# A minibinder against a plant UBC core domain

The target was a green-plant protein containing a UBC core domain, the fold of ubiquitin-conjugating enzymes.

Target sequence: MASSSSSQLRLMSDLKAIINEPTGGCSASPLSDDNIFVWSATIFGPDETPWEGGVFSLRLTFGNNYPEKPPRVRFTSEMFHPNVYHDGTLCMDIIQDAWSPCHNVSTILTSVQSLLTDPNPASPANPEAAQLYQHDIQAYNKRVRRCARRSIESS

Starting binder, 67 residues: SKENRRMLDLLLAKLYDAHARSPRDPNALPDLAEELQRVADEARRKGQPEHEHSVRILLNVARSFAQ

Predicted starting complex, target first:
């Protein structure tokens, strides 16, 4: 069983990886310097997608059993996406049943970014978004573009 | 900056080392915490708030390990 020291060292390693190899389109760090178990993250909407120009905030919450167990991941920005509940909770297999301790903060964020543009409509967290994605892509894209505009207005 | 990233790499390696030595050396973690405090203060004086934040994270982890 992982100890608090073990999980903290792993999270420091994750922070080092992000600092040393910044990935285009996302960033993350602990929310405050006194609790390494809570992180804020940002994902930028990918170019040439309806998400373009958006700045989407997330909260990652880790337990003392990280990396054996995944963090909880929640959008704190308003989202319109088939796999995001209206309270911001993200539904994605690699942070649920398909979790592996080989994942780190960087791979989680990269996977979230990929999920933005390639949703899984078969198990929707947001049925309205999933329905539009499958059956009226033009209306879906319009709602997504509105979401992206709102993401930079809410400061 | 690249220099600040390299410094964070070194400080993190020192944290792993001090943690591993701490059962036999009661000064390993306190001495590192003093160094981290000085680095954080310098980052603040240089107006580098992101670097200061990263160093203070390491400082707080080192203090947590020392208890």

The site comprised one face of a target helix, from S5 to N20, and a neighbouring strand and loop, from S29 to I36. The helix offered nonpolar L9, M12, L15 and I19, while the loop carried acidic D33 and D34. The binder met this surface with its helices 1 and 3.

Every structure here was predicted, and every binding outcome was inferred from those predictions rather than measured. Each candidate was made from the parent sequence, meaning the best design at that point.

## The ends of the helix 3 contact

The first candidate combined H53->R and F65->Y. Binder H53 had hydrogen-bonded to the backbone of target P30 and rested against S32 and D33, while binder F65 had covered target S5, Q8 and L9. The way I saw it, the pair was a predicted loss for binding, and it was dropped. The model could not place this candidate reliably, so no contacts explained the loss or tied it to either swap.

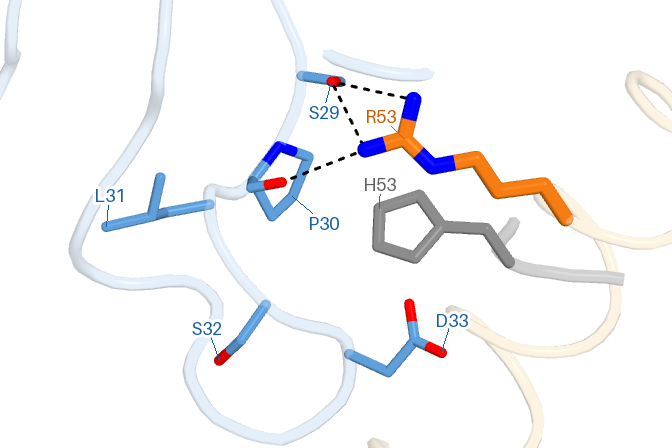
Binder H53->R beside target S29 to D33, with the old side chain in gray, the new one in orange and target residues in blue. Throughout, dashed lines are the polar contacts of just the one model drawn; the text goes by what most predictions agree on, which may be fewer bonds.

## Helix 1 along the target helix

L8->F and D9->N came together. Binder L8 had touched target I19, and binder D9 had lain against K16 while hydrogen-bonding to N20. Compared with the parent sequence, the pair produced tighter predicted binding, and both swaps were carried forward. F8 reached target L15 and K16 as well as I19, while N9 kept the aspartate's contacts. The larger ring plausibly buried more nonpolar surface, though neither swap was tested alone.

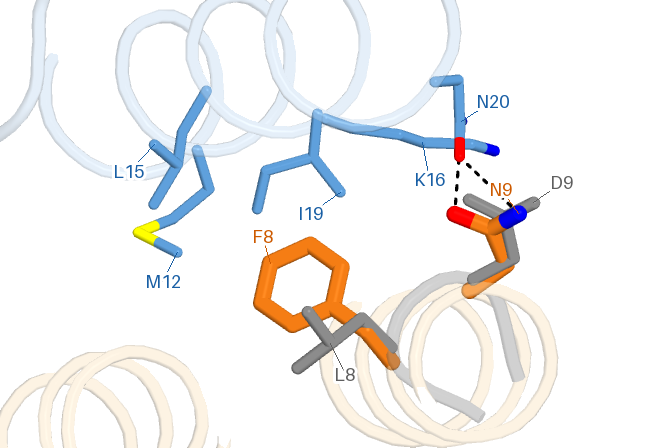
Binder L8->F and D9->N with target M12, L15, K16, I19 and N20.

The next candidate carried L12->N and Y16->R. Binder L12 had sat against target M12 and K16, and binder Y16 had leaned on target L9 and hydrogen-bonded to its backbone. The swaps made predicted binding far weaker and were discarded. No dependable bound arrangement emerged. Putting an amide and a charge against a largely nonpolar patch may have been too costly.

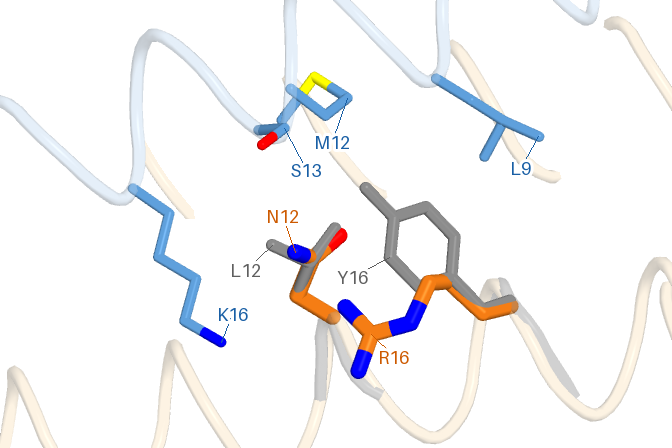
Binder L12->N and Y16->R, laid onto the earlier design's pose, near target L9, M12, S13 and K16.

R5->Y changed a binder residue that had touched target I19 at the edge of the site. I read the prediction as a loss for binding, so R5 stayed. The tyrosine touched both I19 and N20, and the contacts did not explain the decline.

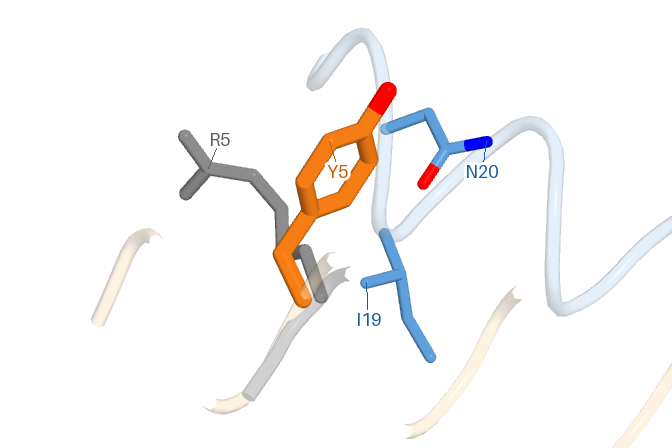
Binder R5->Y beside target I19 and N20.

## Helix 3 against the strand and loop

H53->Y replaced a binder histidine that, in the current parent sequence, lay against target S32 and D33. Relative to that parent, it produced looser modelled binding and was not kept. The tyrosine retained both contacts and hydrogen-bonded to the backbone of target P30, so nothing obvious was lost. Histidine's smaller size may have suited this spot better.

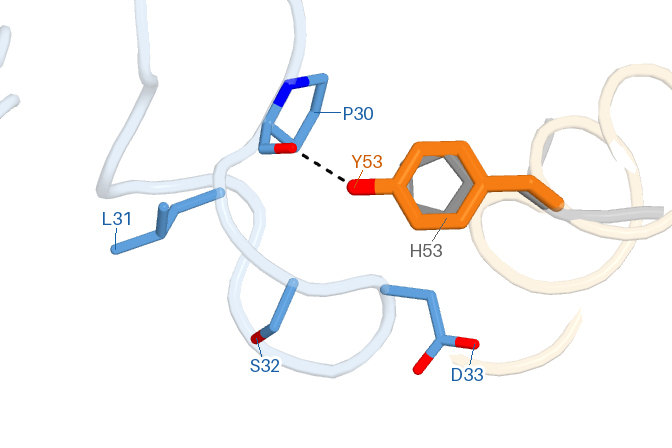
Binder H53->Y with target P30, L31, S32 and D33.

I57->V removed one carbon from a binder side chain nestled among target M12, P30, D33 and I36. The swap made predicted binding far stronger and entered the parent sequence. Valine still met M12, P30 and D33 but no longer reached I36. I inferred that isoleucine had crowded this space, and that a smaller nonpolar group let the helix settle more comfortably.

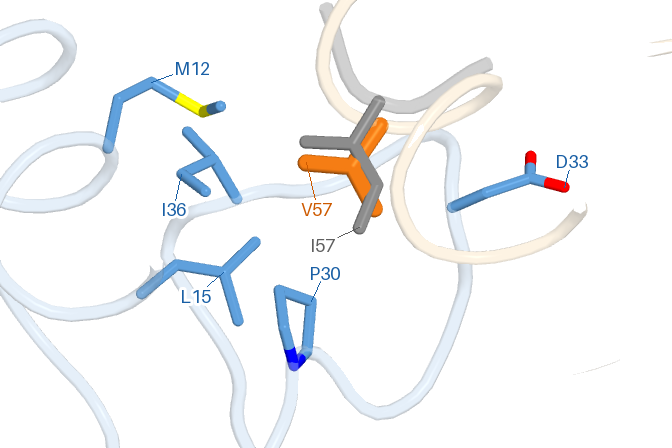
Binder I57->V among target M12, L15, P30, D33 and I36.

## The flanks of the interface

F8->L and H19->Y altered opposite ends of the helix 1 contact. Binder F8 had by now spanned target M12, L15, K16 and I19, whereas binder H19 had only grazed S5 and L9. To my eye, the pair was a large predicted loss, and the parent sequence stood.

L8 reached only I19, while Y19 settled against S5 and L9. Elsewhere, binder L15 took up contact with target M12 as V57 lost it, and hydrogen bonds formed from binder Y16 to the target S13 backbone and from binder S64 to target Q8. Losing the phenylalanine's broad coverage was a likely cause, although Y19 could have contributed.

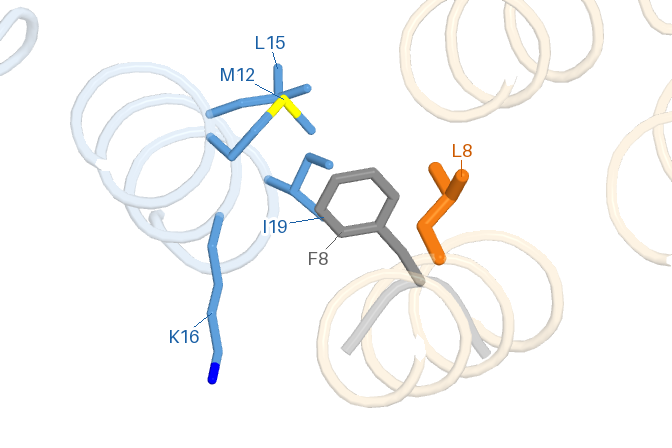
Binder F8->L with target M12, L15, K16 and I19.

N60->E replaced a binder amide that had hydrogen-bonded to both the backbone and side chain of target D33 and touched D34. Against the parent sequence, it produced much looser predicted binding and was set aside. The resulting pose was uncertain. A longer, negatively charged side chain would probably be repelled by the aspartates, and it lacked asparagine's hydrogen-bond donor.

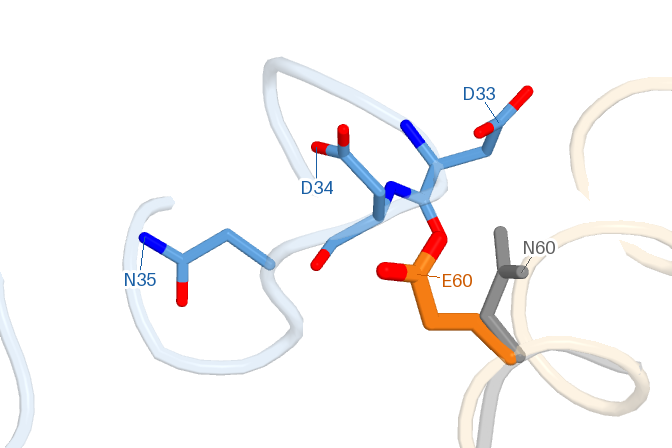
Binder N60->E, laid onto the earlier design's pose, near target D33, D34 and N35.

P23->E was paired with F65->L. Binder P23 had made no consistent target contact, while F65 had lain across target S5, Q8 and L9. Together they made computed binding far weaker, and neither was kept. E23 also found no steady partner, and L65 touched only S5. Binder H19 gained contact with target L9, and binder S64 bonded to Q8, without making up the difference. I suspected the missing ring, but could not exclude an effect of replacing the proline.

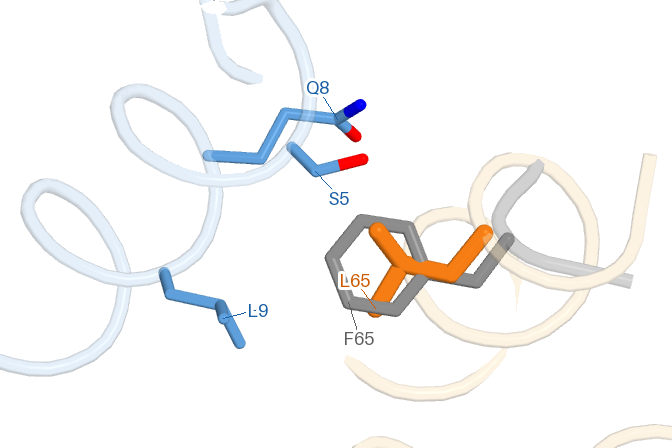
Binder F65->L beside target S5, Q8 and L9.

R56->D reversed the charge of a binder residue that had rested against target D33. As I saw it, this was a large loss for predicted binding, so R56 remained. The model gave no trustworthy placement. Repulsion seemed the likely reason, since an acid now stood where a positive charge had faced the acidic loop.

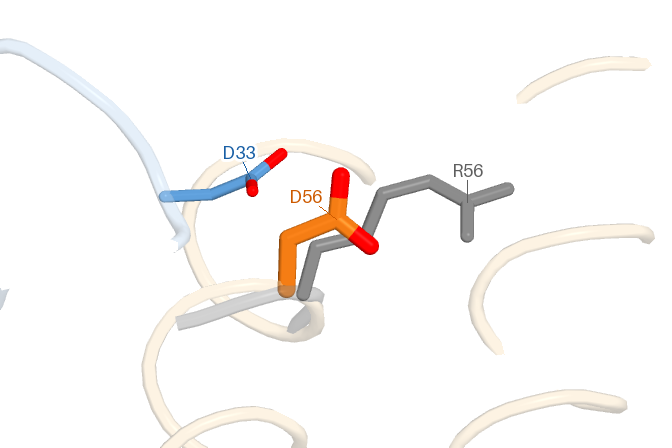
Binder R56->D, laid onto the earlier design's pose, beside target D33.

## Around target M12 and L9

V57->K changed the binder valine lodged among target M12, P30 and D33. Compared with the parent sequence, it produced far looser modelled binding and was dropped. The complex could not be predicted with confidence. Despite the nearby D33, lysine was probably too long and too costly to bury where even isoleucine had fared worse than valine.

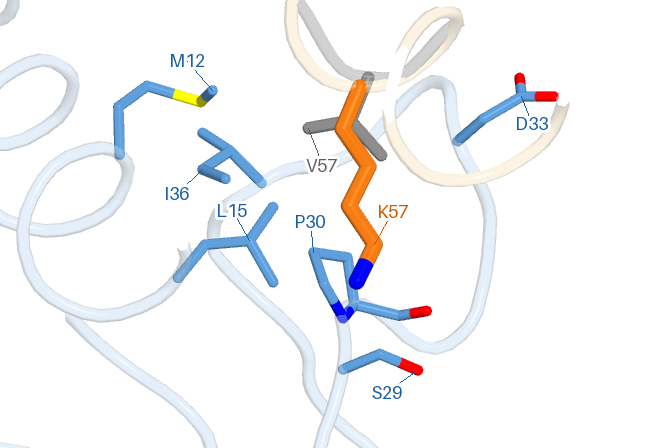
Binder V57->K, laid onto the earlier design's pose, among target M12, L15, P30, D33 and I36.

Another candidate joined F8->R with N9->F. Binder F8 had covered target M12, L15, K16 and I19, and binder N9 had touched K16 and hydrogen-bonded to N20. The swaps made expected binding much weaker, leaving the parent sequence unchanged. Without a reliable pose, I could only infer that a charge on the nonpolar patch, the loss of the amide's hydrogen bond, or both were responsible.

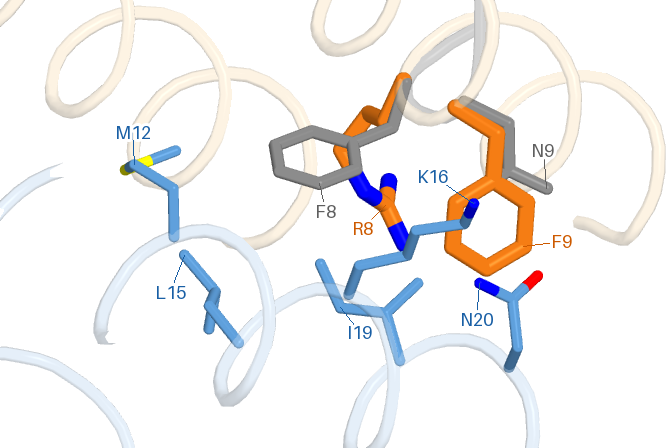
Binder F8->R and N9->F, laid onto the earlier design's pose, with target M12, L15, K16, I19 and N20.

F65->Q put an amide in place of the binder ring lying over target S5, Q8 and L9. I took the prediction as a large loss for binding, and F65 stayed. Glutamine hydrogen-bonded to the backbone and side chain of S5 but gave up the ring's packing. Binder H19 again met target L9, and binder S64 bonded to Q8. Hydrogen bonds at this edge apparently could not replace a broad nonpolar face.

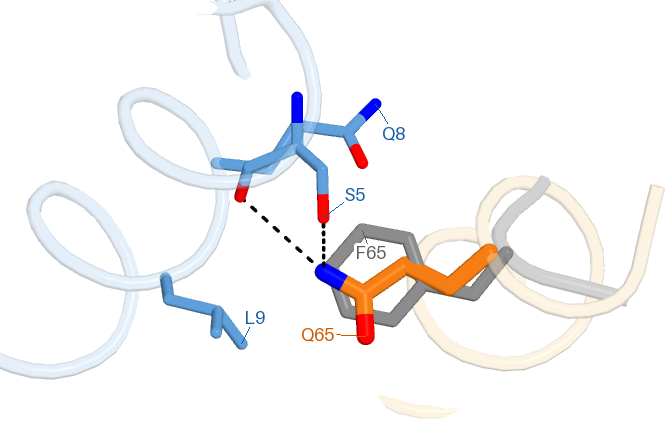
Binder F65->Q beside target S5, Q8 and L9.

L12->P altered the middle of binder helix 1, where leucine had contacted target M12 and K16. Set against the parent sequence, it produced far looser predicted binding and was rejected. Proline touched only K16. Binder F8 and V57 also lost target M12, and Y16 lost its bond to the L9 backbone, although binder L15 gained M12 and V57 gained I36. These widespread changes suggested that proline, which lacks a backbone NH, had distorted the helix.

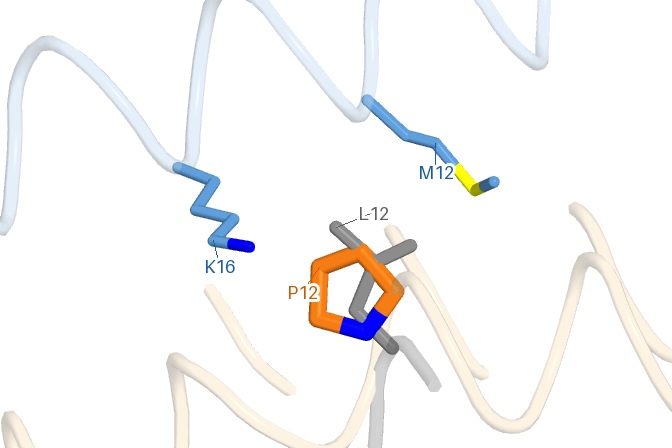
Binder L12->P with target M12 and K16.

L12->Q and Y16->L came as a pair. Binder L12 had met target M12 and K16, while Y16 had touched L9 and bonded to its backbone. The pair made modelled binding weaker and was not carried forward. Q12 kept both contacts and added a hydrogen bond to the M12 backbone, whereas L16 touched L9 without bonding. Binder F8 and V57 lost M12, binder L15 gained it, and V57 reached target L15 and I36. Either the repacking or the missing tyrosine bond could have explained the result.

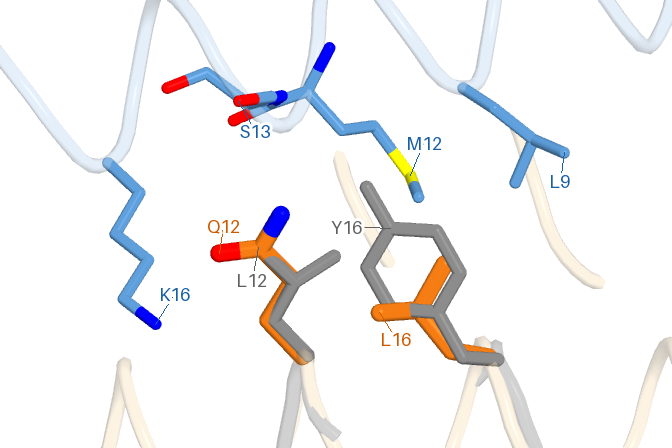
Binder L12->Q and Y16->L with target L9, M12, S13 and K16.

Y16->L was then made alone, at the binder tyrosine that had both touched and hydrogen-bonded to target L9. By my reading, it was a predicted loss for binding, so Y16 was retained. Leucine preserved the contact but could not bond to the backbone, which suggested that the tyrosine hydroxyl mattered. Since this swap sufficed for a loss, the preceding result could not be pinned on Q12.

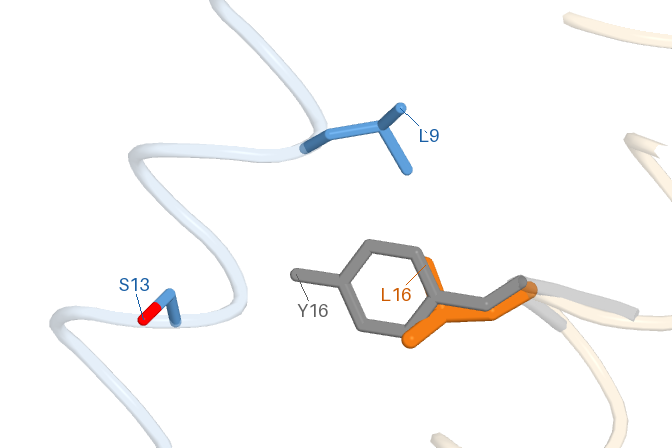
Binder Y16->L beside target L9 and S13.

L58->M changed a leucine on binder helix 3 that had rested on target M12. Compared with the parent sequence, it produced much tighter predicted binding and was kept. M58 still contacted M12, while binder H19 gained target L9 and binder V57 traded M12 for I36. The flexible, unbranched methionine may have let both helices seat better, though these modest contact changes did not fully explain so large a gain.

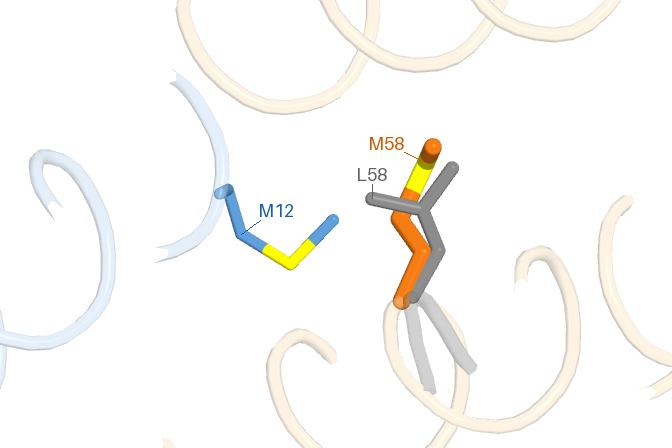
Binder L58->M against target M12.

## The whole interface

The best design carried L8->F, D9->N, I57->V and L58->M. It was predicted to bind far better than the start, with a confidently modelled interface.

Final binder sequence: SKENRRMFNLLLAKLYDAHARSPRDPNALPDLAEELQRVADEARRKGQPEHEHSVRVMLNVARSFAQ

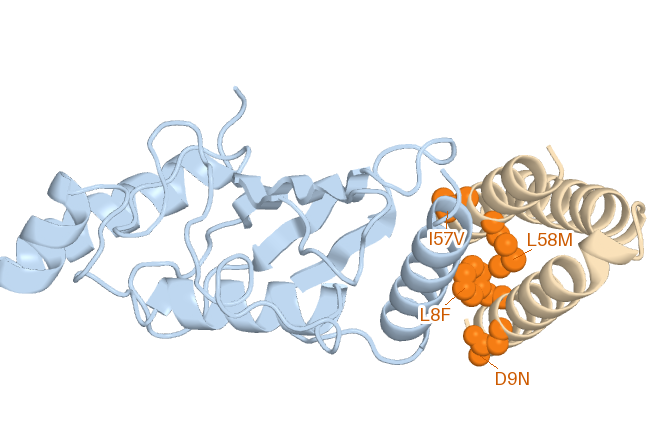
The whole final complex, with the target in pale blue, the binder in pale orange and side chains that differ from the start as orange spheres.

Along the target helix, the predictions favored broad nonpolar coverage: binder F8 across M12 to I19, L12 and a flexible M58 on M12, and F65 over S5, Q8 and L9. Hydrogen bonds flanked that core, from binder Y16 to the target L9 backbone and from binder N9 to N20. Support for F8 and N9 came only from paired swaps. At the rim, binder R5 was preferred to tyrosine.

Along the strand and loop, the predictions favored a small nonpolar residue at binder position 57, histidine at 53, a positive side chain at 56, and a neutral amide at 60 to bond with target D33.

They disfavored acids facing that loop, a long charged residue at 57, proline at 12, and removal of the ring at 16 or 65. Added contacts or hydrogen bonds did not by themselves signal better predicted binding, and the largest gains came from small changes in nonpolar shape near target M12.